The target is a 1-acyl-sn-glycerol-3-phosphate acyltransferase from Actinomycetes.

Target sequence: MPKLEKRRGPGHGEPMGPGWRFVWLVLYYPVSALFRLRYRHIDRLPKQGPVIVVVNHVSHVDPFLVSKFVLDAGRVPRFLAKESIFAVPAVGWGMRIMGHIPVRRGTTDARQSLAAATRALNEGKVIVLHPEGTVTRDPDGWPMAGKAGAARLAMLAPDVPVVPVAQWGVQEQVDLYHKKIKLFPRPKHVLSVGEPIDLGDFRGEEPTPRVLREITDVIMRRLRVDVAELRDRPAPDGELFHWTRAGESRGDVA

Starting nanobody, numbered sequentially along the chain: EVQLVESGGGLVQAGGSLRLFCAASGFTFSDYNFSWLRQAPGKRREWVALIFTKGWLFYADSVKDRFTISRDNAKNTVSLQMNSLKPEDTAIYFCARSGIDTDLSLGYGKIYWGQGTQVTVSS

Predicted structure:
Amino acid sequence: MPKLEKRRGPGHGEPMGPGWRFVWLVLYYPVSALFRLRYRHIDRLPKQGPVIVVVNHVSHVDPFLVSKFVLDAGRVPRFLAKESIFAVPAVGWGMRIMGHIPVRRGTTDARQSLAAATRALNEGKVIVLHPEGTVTRDPDGWPMAGKAGAARLAMLAPDVPVVPVAQWGVQEQVDLYHKKIKLFPRPKHVLSVGEPIDLGDFRGEEPTPRVLREITDVIMRRLRVDVAELRDRPAPDGELFHWTRAGESRGDVA
Amino acid sequence: EVQLVESGGGLVQAGGSLRLFCAASGFTFSDYNFSWLRQAPGKRREWVALIFTKGWLFYADSVKDRFTISRDNAKNTVSLQMNSLKPEDTAIYFCARSGIDTDLSLGYGKIYWGQGTQVTVSS
Repeated sequence: MPKLEKRRGPGHGEPMGPGWRFVWLVLYYPVSALFRLRYRHIDRLPKQGPVIVVVNHVSHVDPFLVSKFVLDAGRVPRFLAKESIFAVPAVGWGMRIMGHIPVRRGTTDARQSLAAATRALNEGKVIVLHPEGTVTRDPDGWPMAGKAGAARLAMLAPDVPVVPVAQWGVQEQVDLYHKKIKLFPRPKHVLSVGEPIDLGDFRGEEPTPRVLREITDVIMRRLRVDVAELRDRPAPDGELFHWTRAGESRGDVA
Repeated sequence: EVQLVESGGGLVQAGGSLRLFCAASGFTFSDYNFSWLRQAPGKRREWVALIFTKGWLFYADSVKDRFTISRDNAKNTVSLQMNSLKPEDTAIYFCARSGIDTDLSLGYGKIYWGQGTQVTVSS
């Protein structure tokens, strides 16, 4: 069990230069001070080798909470994150130090982002995605229909385990859709690691739009089940919520 | 042209051991990852163990600490040492080859399968 004798920080197993002091100062310690994080089954996250982590998205601040969680598991997270975030001076520098991957919508940019992600996986790194693409628009906060990026990555790296991480809690106090930022008492947040998602039925398939949709739906339904466990209430049985151009499914808010 | 041939299966008593082998030909062995999968009667095929070119190992929880996957790049073989066998381990065991696609063409990893070898564990 204690294999941390040579660890250089919570993300042990990777060299940490002077720039990691910035990451500790502006991410790890502030998140630890401001939020009360609880973890379930954190040992299910592989301690070495490549991993694709798929996580539901409940708040604009949850990527910071997920980052602390992955660091506490002994790994370094690499998100596929909006390119615009990398343009913010101090934040962008920290994102690059951690090795996060910028993504832009568009065929050429999407291919370059996936190529960077597969290279990171080939180097034994952890790639983290929010398959929903944005903070969930489901009126009750359930995981919604996802984008194909996680499915594409899984098909490009069929040997890499796809590990679901369900999360819940912080959006009850920090919810930018409803202009709610309540940092006292310290917001509670729970993250739970599930067993790797079995995508064996799709191994060797062609990456048609249908196959990508099916894989994405398997991922999101698994996250929905795992979120239901965190919420201690039954998940919806029906189709995943779809948010698009005409998606005015927020009628009960108006 | 890609061929994967499993061997080493058979009948064994519970608590016993077997070693499976997968002979690979038709490609550059050292460039690819390999896995073992199994399919019990009436059940879906499930993965058992995985070995990467760089040596990372992954195991299903049901076989962890009992099974060991290894590769021999000089002999172009993958093996699975199975210890402390249980009747639940009875299945056809398949060897599979795959890899991570890192080029800009975004080609997708193709998985090749062997025909399998039967392992039967009697109580």

Every structure here, and every verdict on whether a mutation helps, harms or preserves binding, is computed rather than measured.

## Trp56Arg

We begin in the nanobody's CDR2 with Trp56Arg. The tryptophan lies against the target's Gln48, Gly49, Pro50, Glu123 and Gly124. Predicted binding is sharply reduced, so the starting design remains our parent. The variant cannot be placed reliably on the target. Probably a broad ring suits this glycine and proline surface better than a flexible, charged chain.

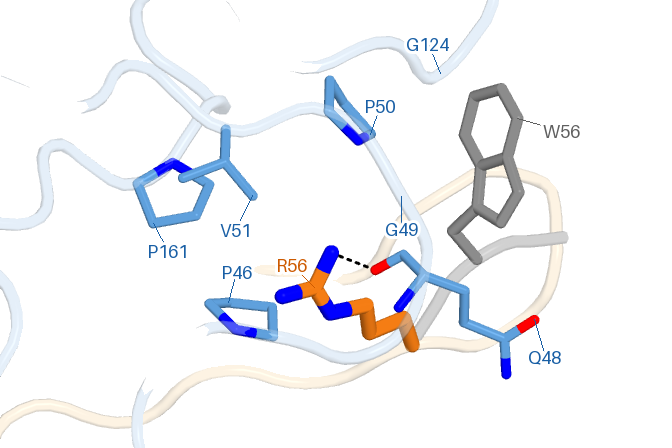
Trp56Arg, with the old side chain gray, the new one orange, and target residues including Gly49, Pro50 and Gly124 blue. Here and below, any dashes link polar atoms that lie close in one sampled model; the discussion ignores those that don't recur across predictions.

## Ile100Trp

In CDR3, Ile100Trp enlarges a residue that touches the target's Leu121, Asn122, Ala157 and Val160. Predicted binding is essentially unchanged, and we keep isoleucine. The tryptophan gives up Leu121 but reaches the target's Pro158 and Asp159, so gains and losses may cancel.

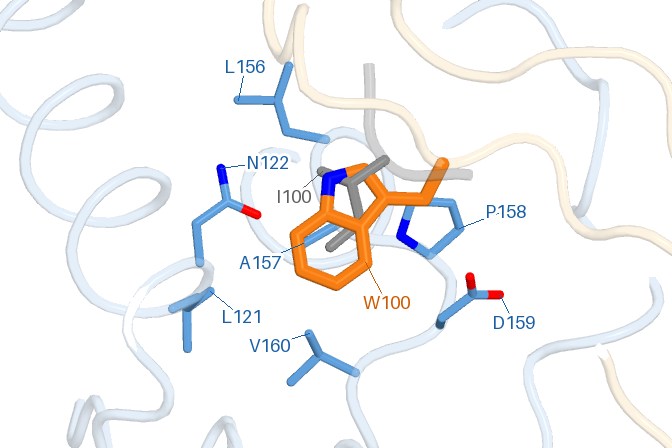
Ile100Trp near target Leu121, Asn122 and Pro158, with the parent laid onto the new pose.

## Phe58Asp

Phe58Asp replaces a CDR2 ring that rests on the target's Pro46, Gly49 and Pro161. This variant comes out behind in the prediction and is dropped. We have no dependable structure for it, but a small, charged aspartate is probably a poor partner for nonpolar proline rings.

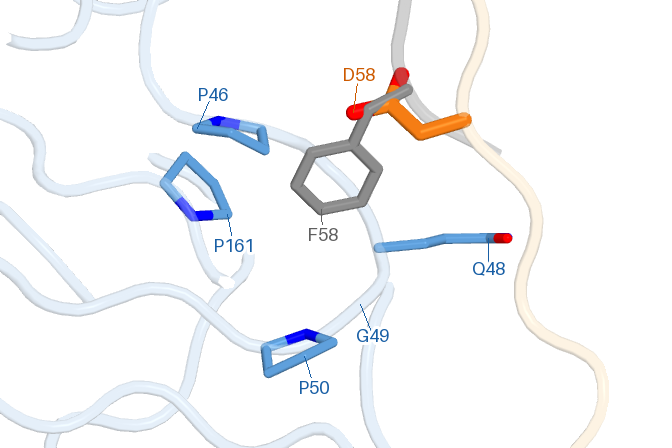
Phe58Asp beside target Pro46, Gly49 and Pro161.

## Leu104Ile

Next is Leu104Ile in CDR3, where the leucine only grazes the target's Arg111 and Ala115. The variant is predicted to bind more weakly, so leucine stays. The new binding arrangement is uncertain, and such faint original contacts do not explain the loss.

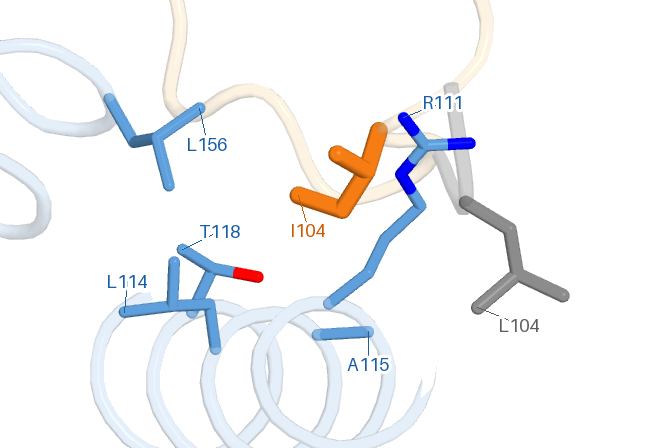
Leu104Ile near target Arg111, Leu114 and Ala115.

## Thr102Val/Gly109Ala

Now take a CDR3 pair, Thr102Val/Gly109Ala. The threonine leans on Thr118, Arg119 and Asn122 in a target helix, while the glycine brushes the target's Met155 and Pro158. Predicted binding improves, and this becomes the parent.

Val102 retains the Asn122 contact. Ala109 sits against Pro158 and forms a hydrogen bond with Met155, backbone to backbone, although some packing elsewhere is lost. Alanine may steady the loop for that bond, but we cannot separate its contribution from the valine's.

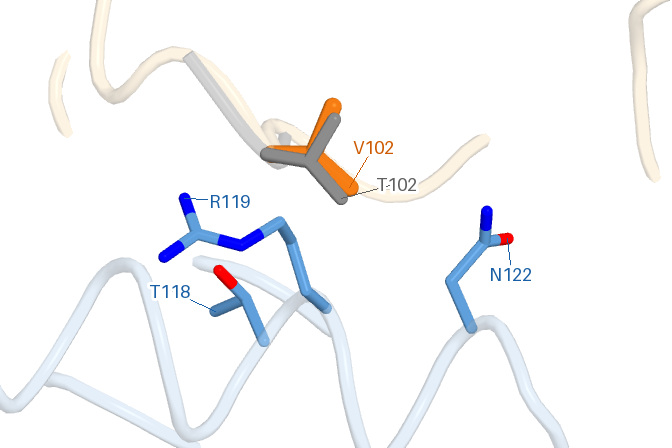
Thr102Val beside target Thr118, Arg119 and Asn122.

## Trp56Lys

Trp56Lys returns us to the ring covering the target's Gln48 to Pro50, Glu123 and Gly124. The prediction puts it far behind, and tryptophan stays. No convincing complex emerges. As with arginine, a positive charge seems unable to replace the ring's packing, even with the acidic Glu123 nearby.

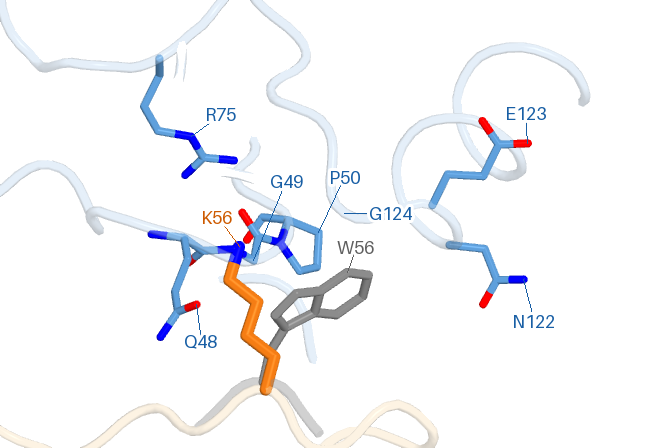
Trp56Lys laid onto the parent's pose, near target Pro50, Glu123 and Gly124.

## Thr53Ser/Gly99Tyr/Ile111Val

Consider Thr53Ser/Gly99Tyr/Ile111Val. Thr53, in CDR2, has no lasting target contact. In CDR3, Gly99 skims the target's Leu156, Pro158 and Asp159, and Ile111 rests on its Pro158 and Arg203. The variant is predicted to bind more tightly, and all three mutations carry forward.

Ser53 still has no steady partner, and Tyr99 and Val111 touch the target only lightly. Elsewhere in the binder, Ile100 regains target Val160, Leu104 gains a backbone hydrogen bond to target Arg111, and Ser98 loses its bond to target Asp159. CDR3 may be settling differently, but no single mutation can take the credit.

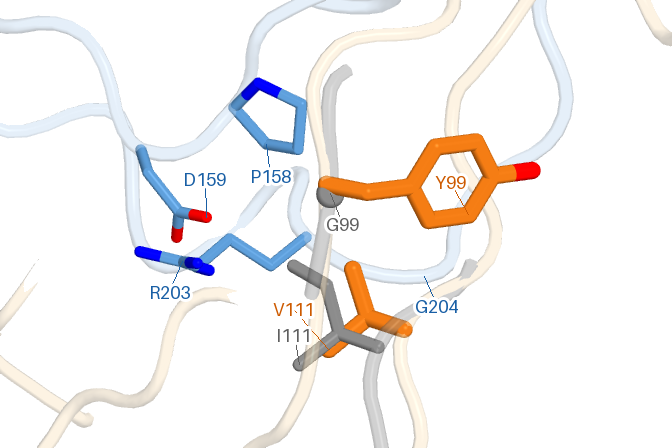
Ile111Val and Gly99Tyr with target Pro158, Asp159, Arg203 and Gly204.

## Leu104Ile/Tyr108Phe

Here we have Leu104Ile/Tyr108Phe. The leucine now nestles against the target's Arg111, Leu114, Ala115 and Leu156, and the tyrosine against its Met155 and Glu205 to Pro207. Predicted binding holds about level, so the parent stands.

Both replacements preserve those contacts, suggesting that the tyrosine's hydroxyl is dispensable. Notice that Leu104Ile alone was unfavorable earlier, so its effect may depend on the surrounding loop.

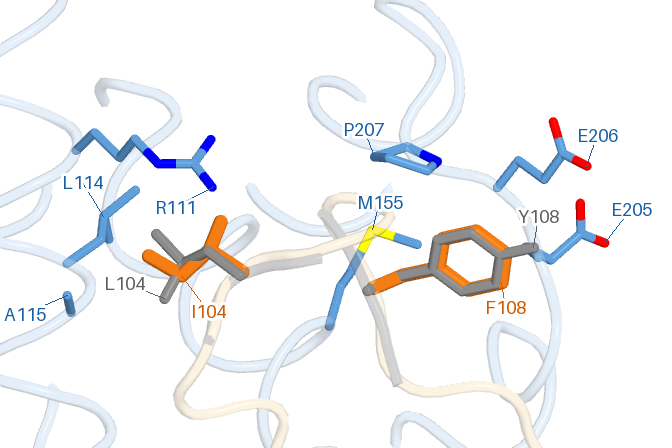
Leu104Ile/Tyr108Phe with target Arg111, Leu114, Met155 and Pro207.

## Phe52Trp/Ser98Phe/Gly107Arg

Phe52Trp/Ser98Phe/Gly107Arg enlarges three residues. Phe52, in CDR2, contacts the target's Pro50, Asp159 and Val160. In CDR3, Ser98 just reaches target Pro158, Asp159 and Arg203, and Gly107 grazes target Leu156 and Pro207. Predicted binding is reduced, and we keep none of them.

Trp52 holds on to Pro50 but trades its other partners for target Pro161. Phe98 meets Asp159, and Arg107 hardly engages. The binder also loses its hydrogen bonds from Asn33 to Asp159 and from Ala109 to target Met155, perhaps because the added bulk displaces the loops.

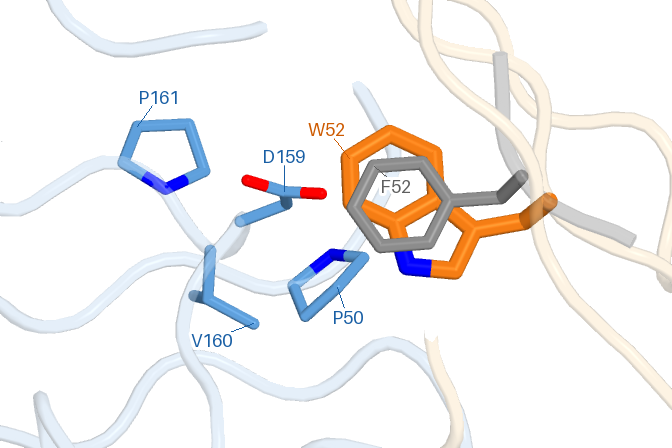
Phe52Trp among target Pro50, Asp159, Val160 and Pro161.

## Leu50Tyr

At the start of CDR2, Leu50Tyr changes a residue lying against the target's Asp159. It comes out ahead in the prediction and becomes the parent. The tyrosine keeps that contact and adds a hydrogen bond to target Arg203. A longer side chain with a polar tip plausibly suits these charged neighbors better.

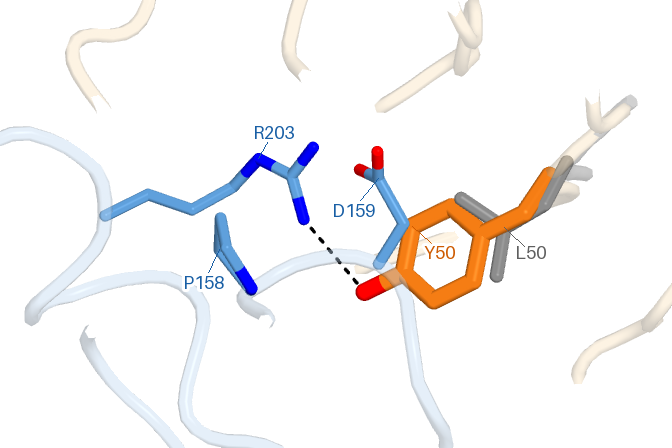
Leu50Tyr with target Pro158, Asp159 and Arg203.

## Lys54Thr/Ala109Tyr

Lys54Thr/Ala109Tyr alters two residues that hydrogen-bond to the target's backbone: the CDR2 lysine at Asn122, and the alanine at Met155, while also touching Pro158. Predicted binding falls steeply, and the pair is discarded. With no trustworthy structure, we can only suggest that threonine is too short for the bond, or that tyrosine crowds the close backbone approach.

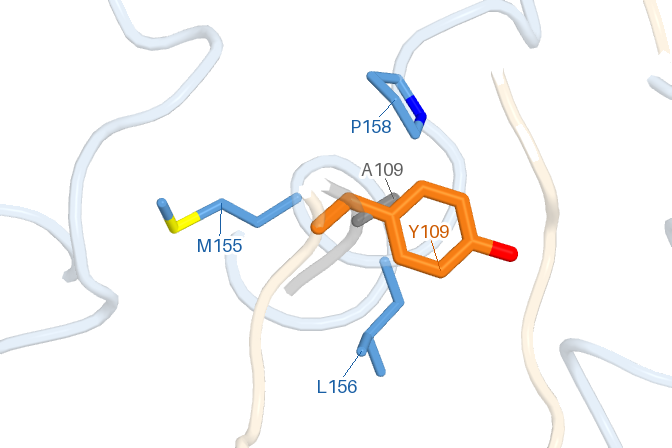
Ala109Tyr near target Met155, Leu156 and Pro158.

## Asn33Ser/Trp56Tyr

In Asn33Ser/Trp56Tyr, the CDR1 asparagine has only a glancing contact with target Asp159, while the tryptophan covers the target patch around Pro50 and Gly124. The variant is predicted to bind much more weakly, so the parent stays. Its placement is unresolved. Even another aromatic ring may be too small here, although the serine could share the blame.

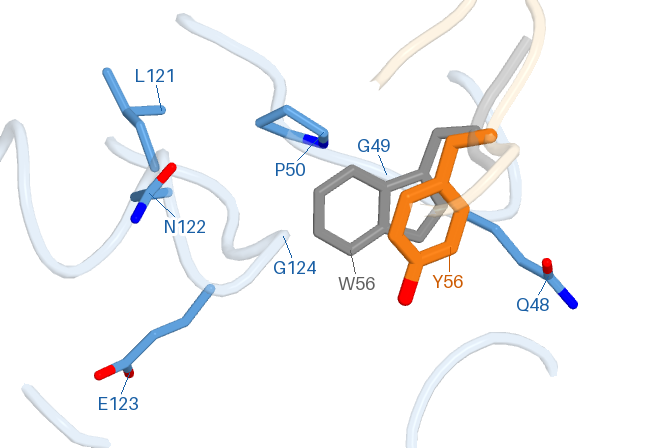
Trp56Tyr laid onto the parent's pose, beside target Gly49, Pro50 and Gly124.

## Phe52Tyr/Tyr99Asn/Leu104Asp

Now look at Phe52Tyr/Tyr99Asn/Leu104Asp. Phe52 sits on the target's Pro50, Asp159 and Val160, Tyr99 skims the target loop around Pro158, and Leu104 meets target Arg111, Leu114, Ala115 and Leu156. This combination lands far behind in the prediction and is set aside. It has no well-defined position on the target. Adding polarity at two largely nonpolar contacts is a plausible cause, though we cannot single out a mutation.

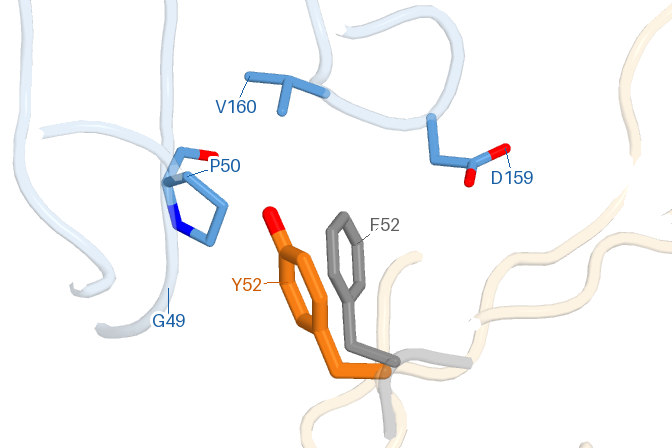
Phe52Tyr laid onto the parent's pose, near target Pro50, Asp159 and Val160.

## Ile100Thr

Ile100Thr shrinks the side chain tucked among the target's Thr118, Leu121, Asn122, Ala157 and Val160. Predicted binding is greatly reduced, and isoleucine remains.

Threonine makes a backbone hydrogen bond to Asn122 but loses the packing, and the binder's neighboring Asp101 lets go of target Leu156. New hydrogen bonds elsewhere do not compensate. Since tryptophan was tolerated in an earlier parent, this position seems to need nonpolar bulk more than one exact shape.

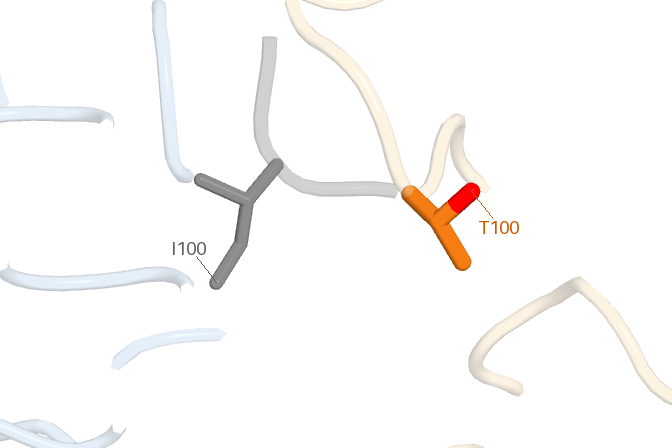
Ile100Thr, with the parent laid onto the new pose.

## Asn33Arg/Tyr108Thr

Asn33Arg/Tyr108Thr replaces the asparagine that brushes target Asp159 and the ring lying on target Met155 and Glu205 to Pro207. Much weaker binding is predicted, so neither mutation is kept. No reliable complex is available to inspect. Losing the ring, which phenylalanine preserved, may be costly, or arginine may not fit.

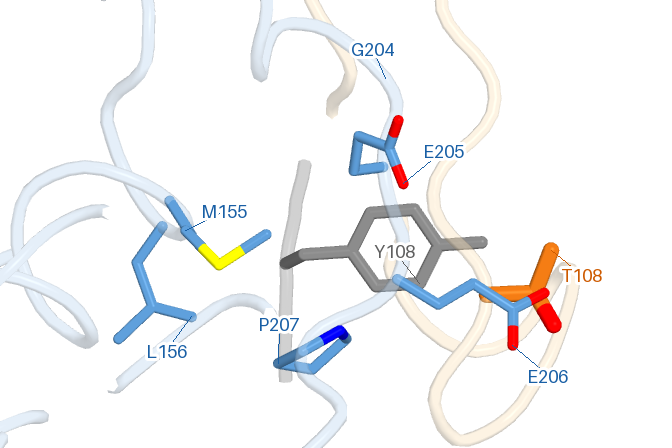
Tyr108Thr laid onto the parent's pose, near target Met155, Glu205, Glu206 and Pro207.

## What the predictions favor

The best design carries Leu50Tyr/Thr53Ser/Gly99Tyr/Thr102Val/Gly109Ala/Ile111Val. It comes out far ahead of the start in the prediction, with moderate confidence in its modelled interface.

Final sequence: EVQLVESGGGLVQAGGSLRLFCAASGFTFSDYNFSWLRQAPGKRREWVAYIFSKGWLFYADSVKDRFTISRDNAKNTVSLQMNSLKPEDTAIYFCARSYIDVDLSLGYAKVYWGQGTQVTVSS

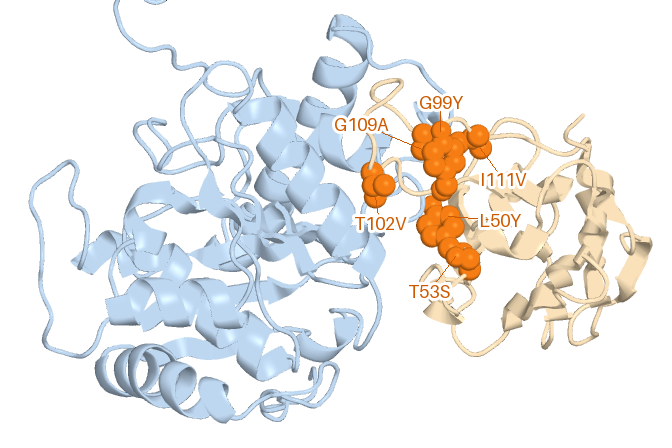
The whole final complex, with the target pale blue, the binder pale orange and side chains that differ from the start as orange spheres.

So what does this target want? In the binder's CDR2, the predictions favor aromatic rings over the target's proline-rich surface: Phe52, Phe58 and especially Trp56. Alongside them, Tyr50 offers a hydrogen bond to target Arg203, and Lys54 another to the target's backbone.

In CDR3, they favor nonpolar bulk at 100, leucine at 104 (isoleucine passes in one context) and probably a ring at 108. Position 109 seems best kept small, with alanine pairing its backbone with target Met155. Like the other retained mutations apart from Tyr50, it is supported only as part of a group.

The predictions argue against charged replacements at binder positions 56 and 58, and against a small polar residue at 100. More tentatively, they discourage charge at 104 and enlarging several interface residues at once. They favor adding a hydrogen bond where the existing packing survives.